# Fitting an antibody to a surface of charges and nonpolar patches

How does an antibody cover a surface where charged side chains lie among nonpolar ones? Burying nonpolar surface is generally favorable, but taking a charge out of water carries a cost. Our target, an ImmA/IrrE family metallo-endopeptidase from Kocuria, presents both kinds of chemistry at one site.

Here is the target: MYDPWEHAEQLGLSVRYTPSLGTMGLYEHGTIWLLPDMAQRVERCVLAHELSHAVHGDEPTNDRALYARREQRADREAARWLISEGDLRRCAQMTDDMGAWALELDVTGWILTARLQDLEKENAA

And here is the starting antibody Fv: VH: EVQLVQSGAEVKKPGASVKVSCKASGYTFTSYVMHWVRQAPGQGLEWIGGIFPRYGTAIYRRKFQGRVTMTADTSTSTVYMELSSLRSEDTAVYYCAREDDGAFGYWGQGTLVTVSS VL: DVQVTQSPSSLSASVGDRVTITCRSSQSTAHSRGLFFFSWYLHKPGKAPQLLIYEAFIRASGVPDRFSGSGSGTDFTLTISSLQPEDFATYYCMQLYSYRATFGQGTKVEIK

Modelled complex:
Amino acid sequence: MYDPWEHAEQLGLSVRYTPSLGTMGLYEHGTIWLLPDMAQRVERCVLAHELSHAVHGDEPTNDRALYARREQRADREAARWLISEGDLRRCAQMTDDMGAWALELDVTGWILTARLQDLEKENAA
Amino acid sequence: EVQLVQSGAEVKKPGASVKVSCKASGYTFTSYVMHWVRQAPGQGLEWIGGIFPRYGTAIYRRKFQGRVTMTADTSTSTVYMELSSLRSEDTAVYYCAREDDGAFGYWGQGTLVTVSS
Amino acid sequence: DVQVTQSPSSLSASVGDRVTITCRSSQSTAHSRGLFFFSWYLHKPGKAPQLLIYEAFIRASGVPDRFSGSGSGTDFTLTISSLQPEDFATYYCMQLYSYRATFGQGTKVEIK
């Protein structure tokens, strides 16, 4: 099972917390900054998202179009790391309530949405 | 069992200050942001601000900046909201609410603050 | 500041009706890192608000399955599939972004 904390350690990244961050997470110069006191389900998704920025060497930018493309990629990549196709099949066999899927998979609603949208695009291609 | 118990109703004159308390129990007090929300008669819900008890740091809605102060006492697991320079428009029920997973899942019982001459 | 516009401001419906309430945020989530949350609340006079839906579509514990949420980006919807007498209340959406909350103006649901 994917562990974003182990992933950060493997990449040699520092993970630090500050309540004055202004966003839930930020990657900058080998450090991932997080808001403190997030639920574990939320924190693991935010951390995975920031790890996508770290893997691609993304630094803060004022370019709105570039920022938007990077954010979409980060959610898609984090969702792929956090949720397998097998995970989705297992959830679908148990219930059709996708809110329950997010809780079962220990992910946020927006990460689950990103995974489903990504899978739909894959199958259409 | 998570519980948020607020102080009793207050009656104040315009220009005074009010300090409302919210005592938390049943969870790790310093691990959750506590918010304050009010509802004036006939009006909707209005967020006032929130406090990080671990850090003592607060974030306020711009409308209340300069009139509101939020504090936390970790020894008693209690948050306080003080609103100064009261006006009749500040008459409302004031709620504390704990943030869980980006939503307010637990609420205090509410404190009626009446500002009248 | 983020603005959240909720509609309608009130509606009348009969028991068994399907009811939809919408909210629109001035800030899109389509290009954010999932930086904000969207939730729905039920509020009755003399009681504290009650959380119904969080993260746009996750039902809070004990909330009946007739309540469902949907939406993303700027547009969010609460649906009550079959209105019950106890659903007579005022409903609010809320956006939370980096610990700053913004409520919609509310929708009063009245039973005919």
């Amino acid at each position: 099972m994917y562990d974003p904390w182990e992933h950060a350690e493997q990449l040699g990244l520092s993970v630090r917390y500050t309540p004055s961050l202004g966003t839930m997470g930020l990657y900058e110069h080998g450090t991932i900054w997080l808001l403190p006191d997030m639920a574990q389900r939320v924190e693991r998704c935010v951390l995975a998202h920031e790890l996508s920025h770290a893997v691609h060497g993304d630094e803060p930018t004022n370019d709105r179009a570039l920022y938007a493309r990077r954010e979409q990629r980060a959610d898609r990549e984090a969702a792929r790391w956090l949720i397998s196709e097998g995970d989705l099949r297992r959830c679908a066999q148990m219930t059709d309530d996708m809110g329950a899927w997010a809780l079962e998979l220990d992910v946020t609603g927006w990460i689950l949405t990103a995974r489903l949208q990504d899978l739909e695009k894959e199958n259409a291609a | 069992e998570v519980q948020l118990v607020q102080s009793g109703a207050e009656v104040k004159k315009p220009g005074a200050s009010v300090k409302v308390s919210c005592k938390a129990s049943g969870y790790t007090f310093t691990s959750y942001v506590m918010h304050w929300v009010r509802q004036a008669p006939g009006q909707g819900l209005e967020w006032i601000g929130g406090i990080f008890p671990r850090y003592g740091t607060a974030i306020y809605r711009r409308k209340f900046q300069g009139r509101v102060t939020m504090t936390a006492d970790t020894s008693t697991s209690t948050v306080y909201m003080e609103l100064s320079s009261l006006r009749s428009e500040d008459t409302a029920v004031y709620y504390c609410a704990r943030e869980d997973d980006g939503a307010f899942g637990y609420w205090g019982q509410g404190t009626l603050v009446t500002v009248s001459s | 500041d983020v603005q959240v516009t909720q509609s309608p401001s009130s509606l009348s419906a009969s028991v068994g009706d399907r009811v939809t309430i919408t909210c629109r945020s001035s800030q899109s989530t389509a290009h954010s890192r999932g930086l904000f949350f969207f939730s729905w609340y039920l509020h009755k006079p003399g009681k504290a608000p009650q959380l119904l839906i969080y993260e746009a579509f996750i039902r809070a514990s004990g909330v009946p399955d007739r309540f469902s949420g949907s939406g993303s980006g700027t547009d969010f919807t609460l649906t009550i599939s079959s209105l019950q007498p106890e659903d007579f209340a005022t409903y609010y959406c809320m956006q939370l972004y980096s610990y700053r909350a913004t409520f919609g103006q509310g929708t009063k649901v009245e039973i005919k």

All the structures are computed, so take every effect on binding as a prediction rather than a measurement. Numbering runs sequentially along each chain, without an antibody numbering scheme.

## Heavy-chain Arg54Tyr and light-chain Ser32Arg

When heavy-chain Arg54Tyr and light-chain Ser32Arg are introduced, the predicted complex is far weaker than the starting one. Heavy-chain Arg54, in CDR-H2, originally forms a salt bridge with target Asp37, while light-chain Ser32, in CDR-L1, grazes target Glu71 and Asp75. Arginine might seem suited to those acids, but this candidate has no reliable placement, so its contacts are unknown.

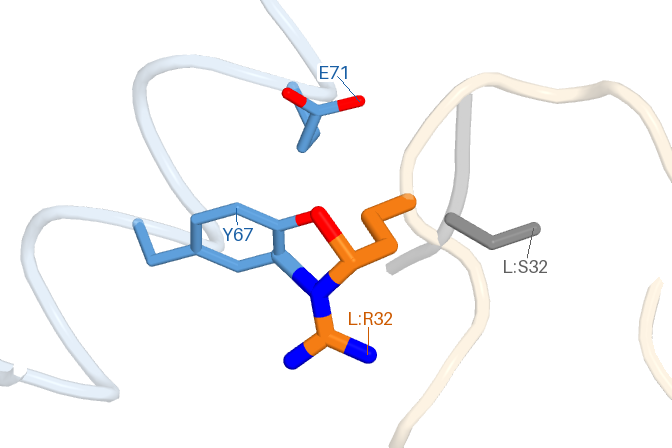
Light-chain Ser32Arg is shown with the old side chain gray, the new one orange, and target Tyr67 and Glu71 blue. The close-ups each come from a single predicted structure, whose polar contacts are dashed; only those that persist from model to model count as bonds in the text.

## Heavy-chain Asp101Glu and light-chain Ile58Thr

Should we adopt heavy-chain Asp101Glu and light-chain Ile58Thr, the target is expected to be held far more weakly. In the starting design, heavy-chain Asp101 in CDR-H3 pairs with target Arg41, and light-chain Ile58 in CDR-L2 rests on target Gly99 and Leu103. The new arrangement is uncertain. Glutamate preserves the charge, so the likelier suspect is polar threonine at a nonpolar contact.

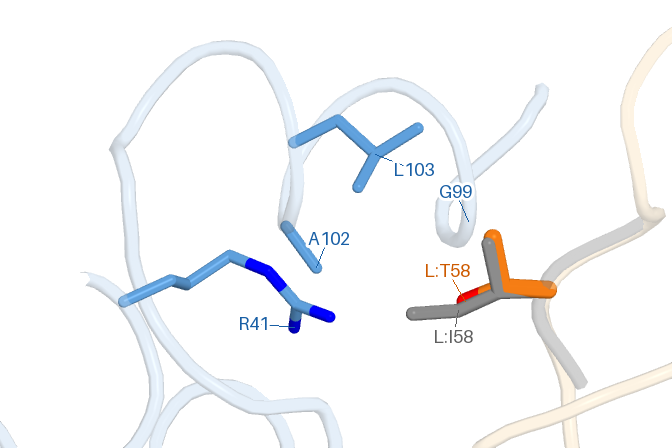
Light-chain Ile58Thr is laid onto the earlier pose, with target Arg41, Gly99, Ala102 and Leu103.

## Light-chain Phe57Asn and Ser98Met

For light-chain Phe57Asn with Ser98Met, the modeled interface binds far worse. The original phenylalanine, in CDR-L2, covers target Met98, Gly99, Gly109 and Leu112. The serine, in CDR-L3, hydrogen-bonds to the target backbone at Gly22 and Thr23. No dependable structure emerges, though losing the ring or crowding that backbone could each be costly.

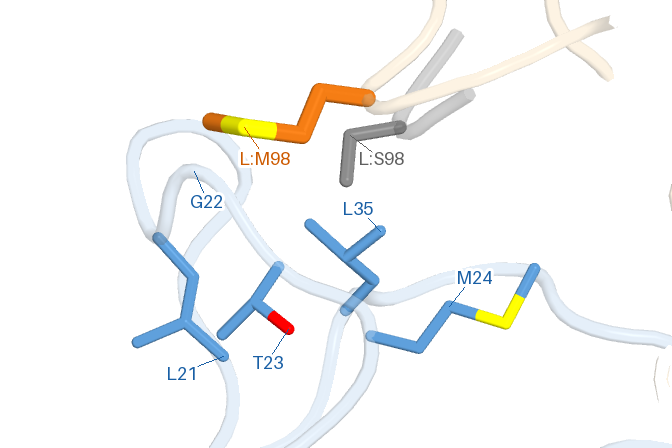
Light-chain Ser98Met is overlaid on the earlier pose, near target Gly22, Thr23 and Met24.

## Light-chain Arg33Val and Glu55Thr

With light-chain Arg33Val and Glu55Thr, affinity is estimated to be far below that of the starting design. The arginine, in CDR-L1, forms salt bridges with target Glu50 and Glu71, leans on His49 and hydrogen-bonds to the Gly25 backbone. The light-chain glutamate, in CDR-L2, pairs with target Arg41 and contacts Thr108 and the Gly109 backbone. Both charges disappear, and without a trustworthy pose we cannot apportion the damage.

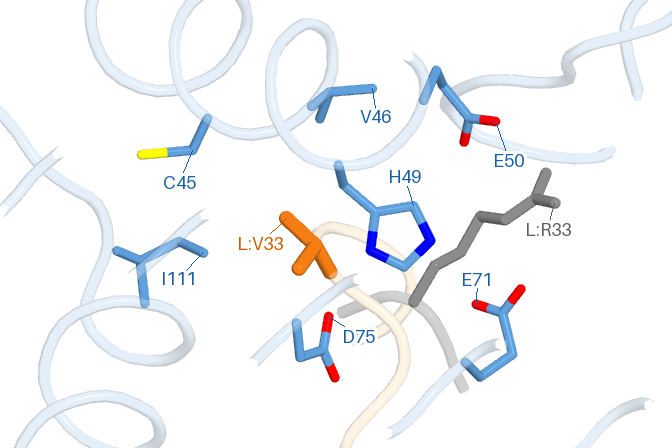
Light-chain Arg33Val appears with target His49, Glu50, Glu71 and Asp75.

## Heavy-chain Arg54Tyr and light-chain Phe37Leu

When heavy-chain Arg54Tyr comes with light-chain Phe37Leu, the computed complex is much weaker, and its geometry is unresolved. Light-chain Phe37, in CDR-L1, normally lies against target Met24 and Val42. Leucine is also nonpolar but may fill that space less well, although this pair cannot establish that.

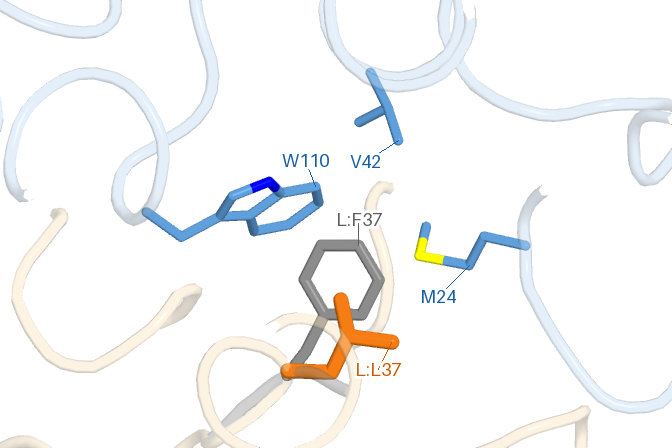
Light-chain Phe37Leu is drawn with target Met24, Val42 and Trp110.

## Light-chain Ser32Asp and Ser98Phe

Should light-chain Ser32Asp and Ser98Phe be adopted, the predicted hold on the target is far weaker. We have only the old pose to trust. There, aspartate would face the like charges of target Glu71 and Asp75, and phenylalanine would replace a small hydrogen-bonding residue beside target Gly22 and Thr23. Repulsion and crowding are both plausible.

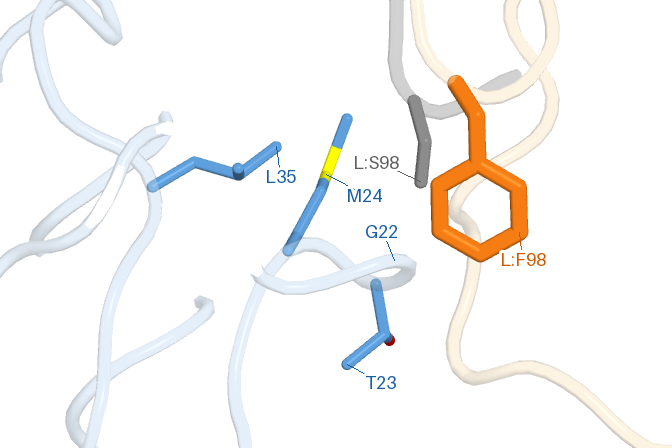
Light-chain Ser98Phe appears with target Gly22, Thr23, Met24 and Leu35.

## Heavy-chain Asp101Glu and light-chain Gly34Tyr

For heavy-chain Asp101Glu with light-chain Gly34Tyr, the interface is predicted to bind better, and both mutations carry forward. The longer acid keeps the salt bridge to target Arg41 and also reaches Ala39. In CDR-L1, the glycine only brushes target Met24, Asp75 and Trp110, and the tyrosine finds no lasting contact. The acid's reach may help, or tyrosine may restrain the loop.

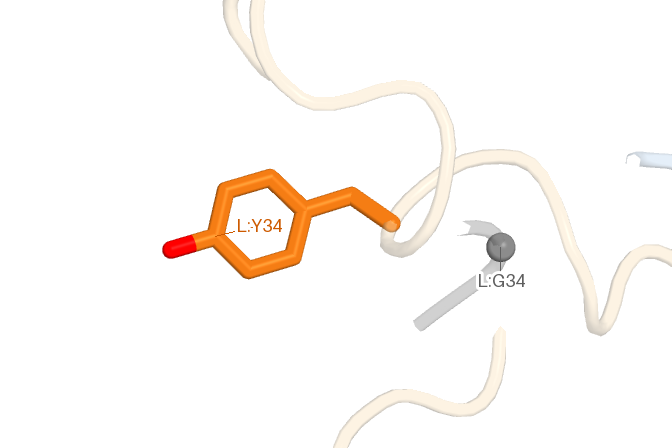
Light-chain Gly34Tyr is shown with the old binder laid onto the new pose and no target residue close enough to draw.

## Heavy-chain Thr57Arg and Glu101Arg

With heavy-chain Thr57Arg and Glu101Arg, estimated affinity falls far below that of the best design so far. The threonine, in CDR-H2, just skims target Pro19, whereas the glutamate pairs with target Arg41. The candidate cannot be placed reliably, but turning an attractive charge pair into a repulsive one is a likely cause.

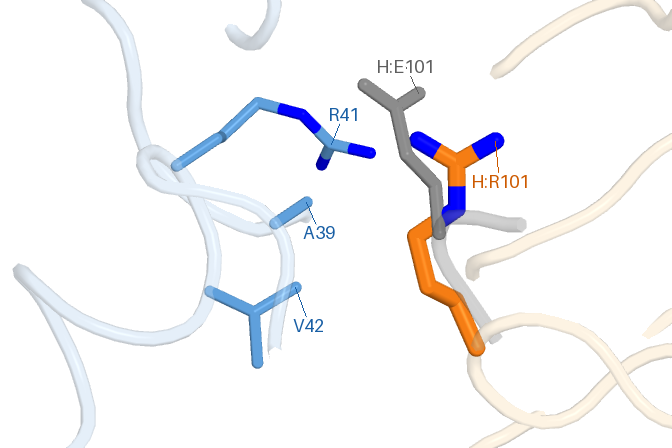
Heavy-chain Glu101Arg is drawn with target Ala39, Arg41 and Val42.

## Light-chain Ser98Ala and Tyr99Val

When light-chain Ser98Ala and Tyr99Val enter CDR-L3, the predicted complex is far tighter, and we keep both. Alanine still touches target Thr23 and valine still touches target Leu35, but hydrogen bonds to the target backbone at Gly22, Thr23 and Pro36 disappear. Elsewhere, heavy-chain Phe52 gains contact with target Leu35, while heavy-chain Glu101 leaves target Ala39. Perhaps smaller side chains let the surfaces settle together; the contacts alone hardly explain so large a gain.

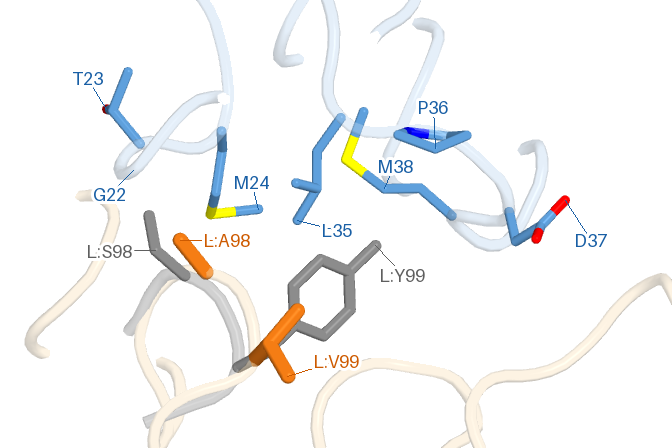
Light-chain Ser98Ala and Tyr99Val appear with target Gly22, Thr23, Leu35 and Pro36.

## Light-chain Arg33Ser and Phe36Arg

Should we take light-chain Arg33Ser and Phe36Arg, the target is expected to be held much more loosely. In the best design so far, light-chain Arg33 engages target His49, Glu50 and Trp110, and its CDR-L1 neighbor Phe36 lies on target Trp110 and Thr113. No credible pose results. Putting a charge in place of that ring may hurt, as may losing the original arginine's packing.

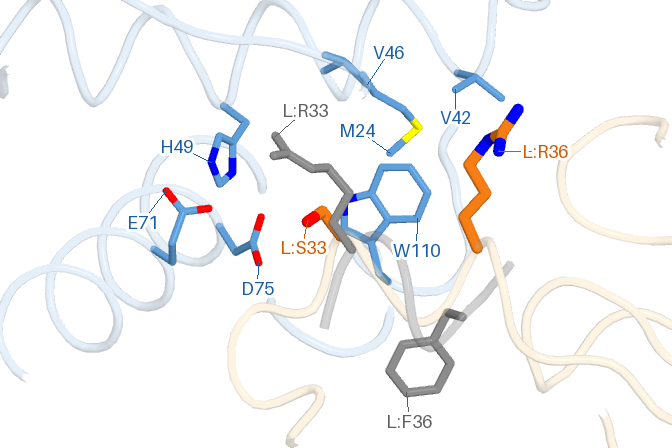
Light-chain Arg33Ser and Phe36Arg are shown with target His49, Glu71, Asp75 and Trp110.

## Light-chain Phe37Ile and Val99Trp

For light-chain Phe37Ile with Val99Trp, computed binding is far worse, with no dependable geometry. The phenylalanine sits among target Met24, Val42 and Trp110, and the valine against target Leu35. Isoleucine could leave a gap at the first patch, while tryptophan could overfill the second.

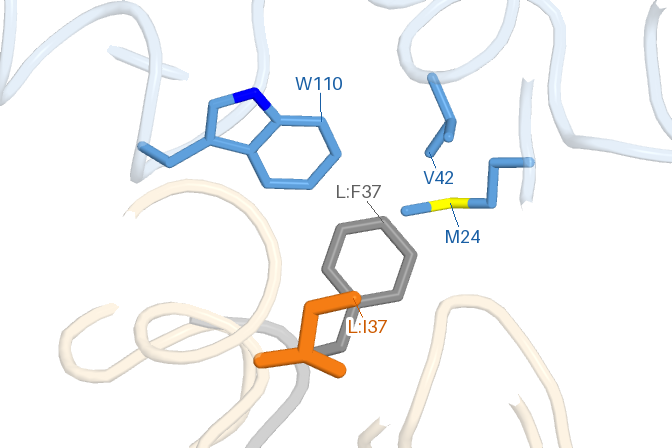
Light-chain Phe37Ile appears with target Met24, Val42 and Trp110.

## Light-chain Phe37Ile and Val99Arg

With light-chain Phe37Ile and Val99Arg, affinity is estimated to be far lower than in the best design so far. Here we can inspect the result: isoleucine fails to maintain the ring's contacts. Arginine touches target Leu35 and hydrogen-bonds to the backbone of Pro36 and Asp37. Heavy-chain Phe52 loses target Leu35, while heavy-chain Glu101 regains target Ala39. The added bonds apparently cannot repay the lost packing.

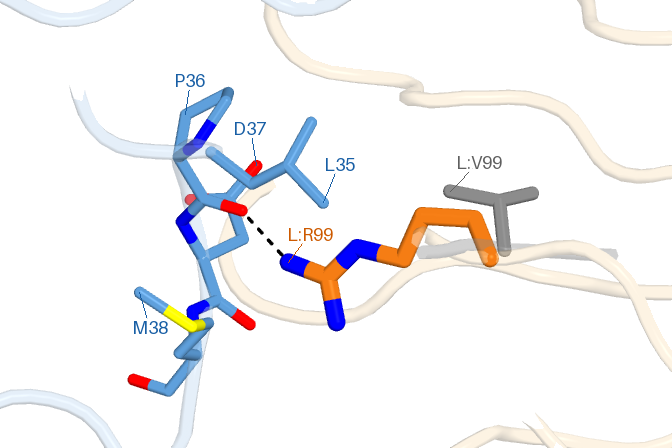
Light-chain Val99Arg is drawn with target Leu35, Pro36, Asp37 and Met38.

## Heavy-chain Asp100Tyr and light-chain Ile58Val

When heavy-chain Asp100Tyr and light-chain Ile58Val are introduced, the modeled complex is weaker. In CDR-H3, tyrosine rests against target Ala39, which aspartate scarcely reaches. Valine retains the contacts with target Gly99 and Leu103, but light-chain Ser32 loses a hydrogen bond to target Asp75. These changes offer no clear explanation, though valine may cover its patch less fully.

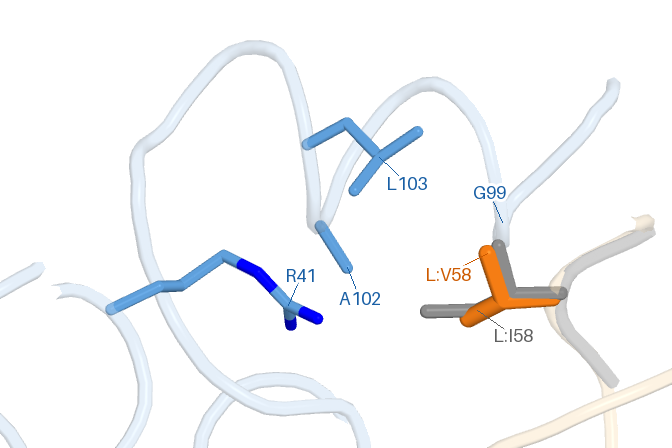
Light-chain Ile58Val appears with target Arg41, Gly99, Ala102 and Leu103.

## Heavy-chain Phe52Met and Tyr55Leu

Should heavy-chain Phe52Met and Tyr55Leu be adopted, the predicted grip is far weaker. Together, these CDR-H2 rings cover target Pro19, Leu35, Pro36 and Asp37. Their replacements reach only target Pro19, and the antibody shifts position. Broad aromatic faces seem to suit this patch better than aliphatic side chains.

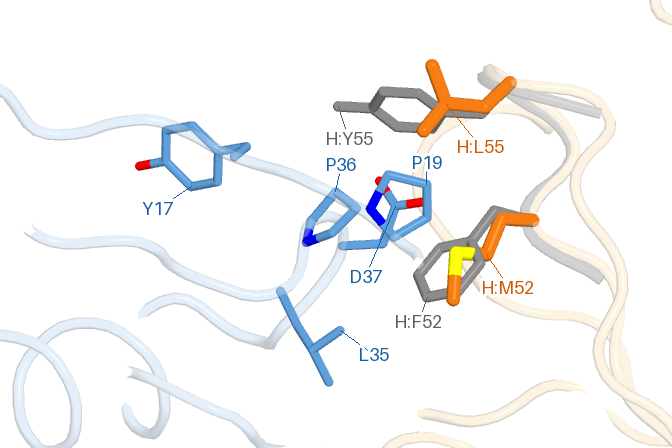
Heavy-chain Phe52Met and Tyr55Leu are shown with target Tyr17, Pro19, Leu35, Pro36 and Asp37.

## Heavy-chain Arg54Val and light-chain Tyr97Thr

For heavy-chain Arg54Val with light-chain Tyr97Thr, the modeled interface binds about the same, and neither mutation is kept. Valine gives up the salt bridge to target Asp37, and threonine, in CDR-L3, loses the tyrosine's hydrogen bond and packing with target Thr23. Those contacts may be worth little, or be offset as heavy-chain Glu101 meets target Ala39 and light-chain Arg33 meets target Met24.

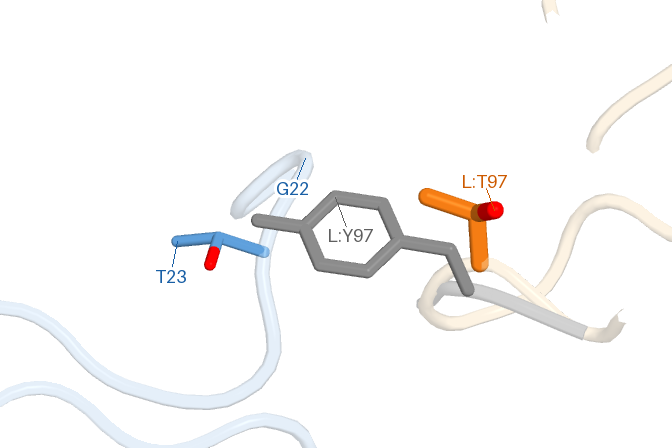
Light-chain Tyr97Thr is drawn with target Gly22 and Thr23.

## Light-chain Arg33Pro and Val99Thr

With light-chain Arg33Pro and Val99Thr, estimated affinity exceeds that of the best design so far, and both carry forward. Proline surrenders the salt bridge to target Glu50 but nestles against His49, Asp75 and Trp110. Threonine only grazes target Leu35.

Nearby, light-chain Tyr34 now presses on target Gly25 and Val46, and the backbone of light-chain His31 hydrogen-bonds to target Tyr67, although light-chain Ser32 loses its bond to target Asp75. Proline may favor a loop shape that fits better, but we cannot separate its effect from threonine's.

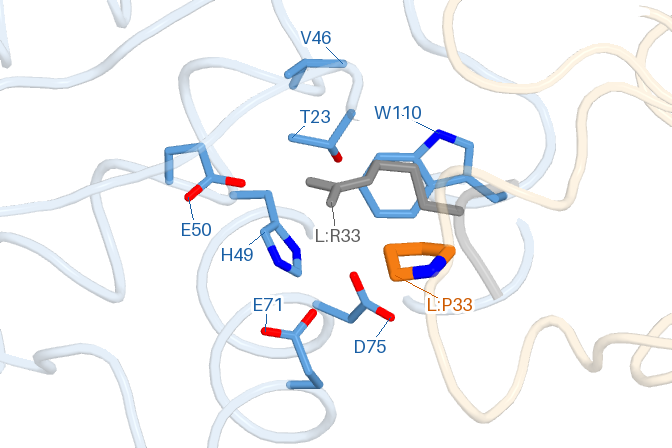
Light-chain Arg33Pro appears with target His49, Glu50, Asp75 and Trp110.

## Heavy-chain Tyr55Asn and light-chain Phe57Ile

When heavy-chain Tyr55Asn and light-chain Phe57Ile are introduced, the predicted complex is far weaker. Asparagine lets go of target Pro19 and Pro36, and neighboring heavy-chain Phe52 loses target Pro19, Leu35 and Pro36. Isoleucine keeps target Gly99 and Gly109 but misses Met98. New contacts, from light-chain Ile58 to target Ala102 and light-chain Ser72 to target Gln117, apparently do not make up for the missing rings.

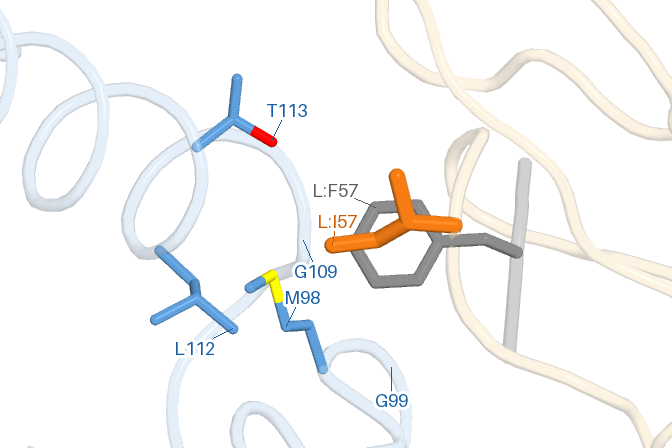
Light-chain Phe57Ile is shown with target Met98, Gly99, Gly109, Leu112 and Thr113.

## What this target wants from a binder

The best design overall carries heavy-chain Asp101Glu and light-chain Arg33Pro, Gly34Tyr, Ser98Ala and Tyr99Thr. It is predicted to bind far better than the start, with a confidently modeled interface.

Here is its sequence: VH: EVQLVQSGAEVKKPGASVKVSCKASGYTFTSYVMHWVRQAPGQGLEWIGGIFPRYGTAIYRRKFQGRVTMTADTSTSTVYMELSSLRSEDTAVYYCAREDEGAFGYWGQGTLVTVSS VL: DVQVTQSPSSLSASVGDRVTITCRSSQSTAHSPYLFFFSWYLHKPGKAPQLLIYEAFIRASGVPDRFSGSGSGTDFTLTISSLQPEDFATYYCMQLYATRATFGQGTKVEIK

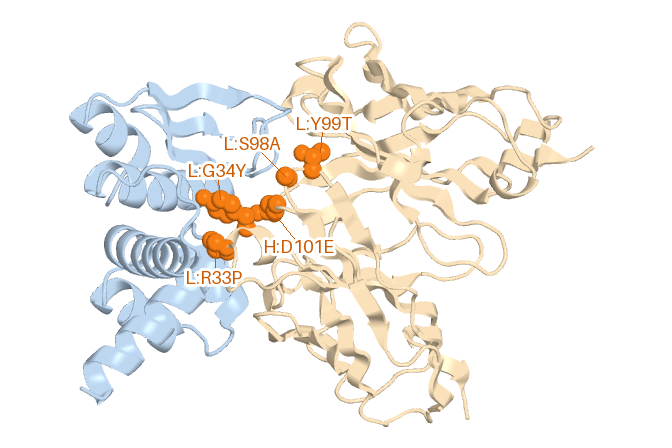
The whole final complex shows the target in pale blue, the binder in pale orange, and side chains that differ from the start as orange spheres.

Because the mutations come in pairs, our lessons about single positions are inferences. Above all, the predictions favor aromatic coverage. Heavy-chain Phe52 and Tyr55 cover the patch around target Pro19 and Pro36. Light-chain Phe36 and Phe37 gather around target Trp110, while light-chain Phe57, with nonpolar Ile58, covers target Met98, Gly99 and Leu103.

They also favor acids at heavy-chain 101 and light-chain 55, facing target Arg41. Light-chain Arg59 pairs with target Asp97, though no candidate tests it, and the bridge from heavy-chain Arg54 appears dispensable in at least one setting.

In CDR-L1, the favored combination is Pro33 with Tyr34, whose ring lies against the target while it hydrogen-bonds to target Glu50. In CDR-L3, compact residues fare best: alanine at 98, and valine or threonine at 99.

The predictions argue against replacing the main aromatic contacts with smaller side chains, putting a positive charge opposite target Arg41, and adding bulk at light-chain 98 or 99, even when that bulk brings extra hydrogen bonds.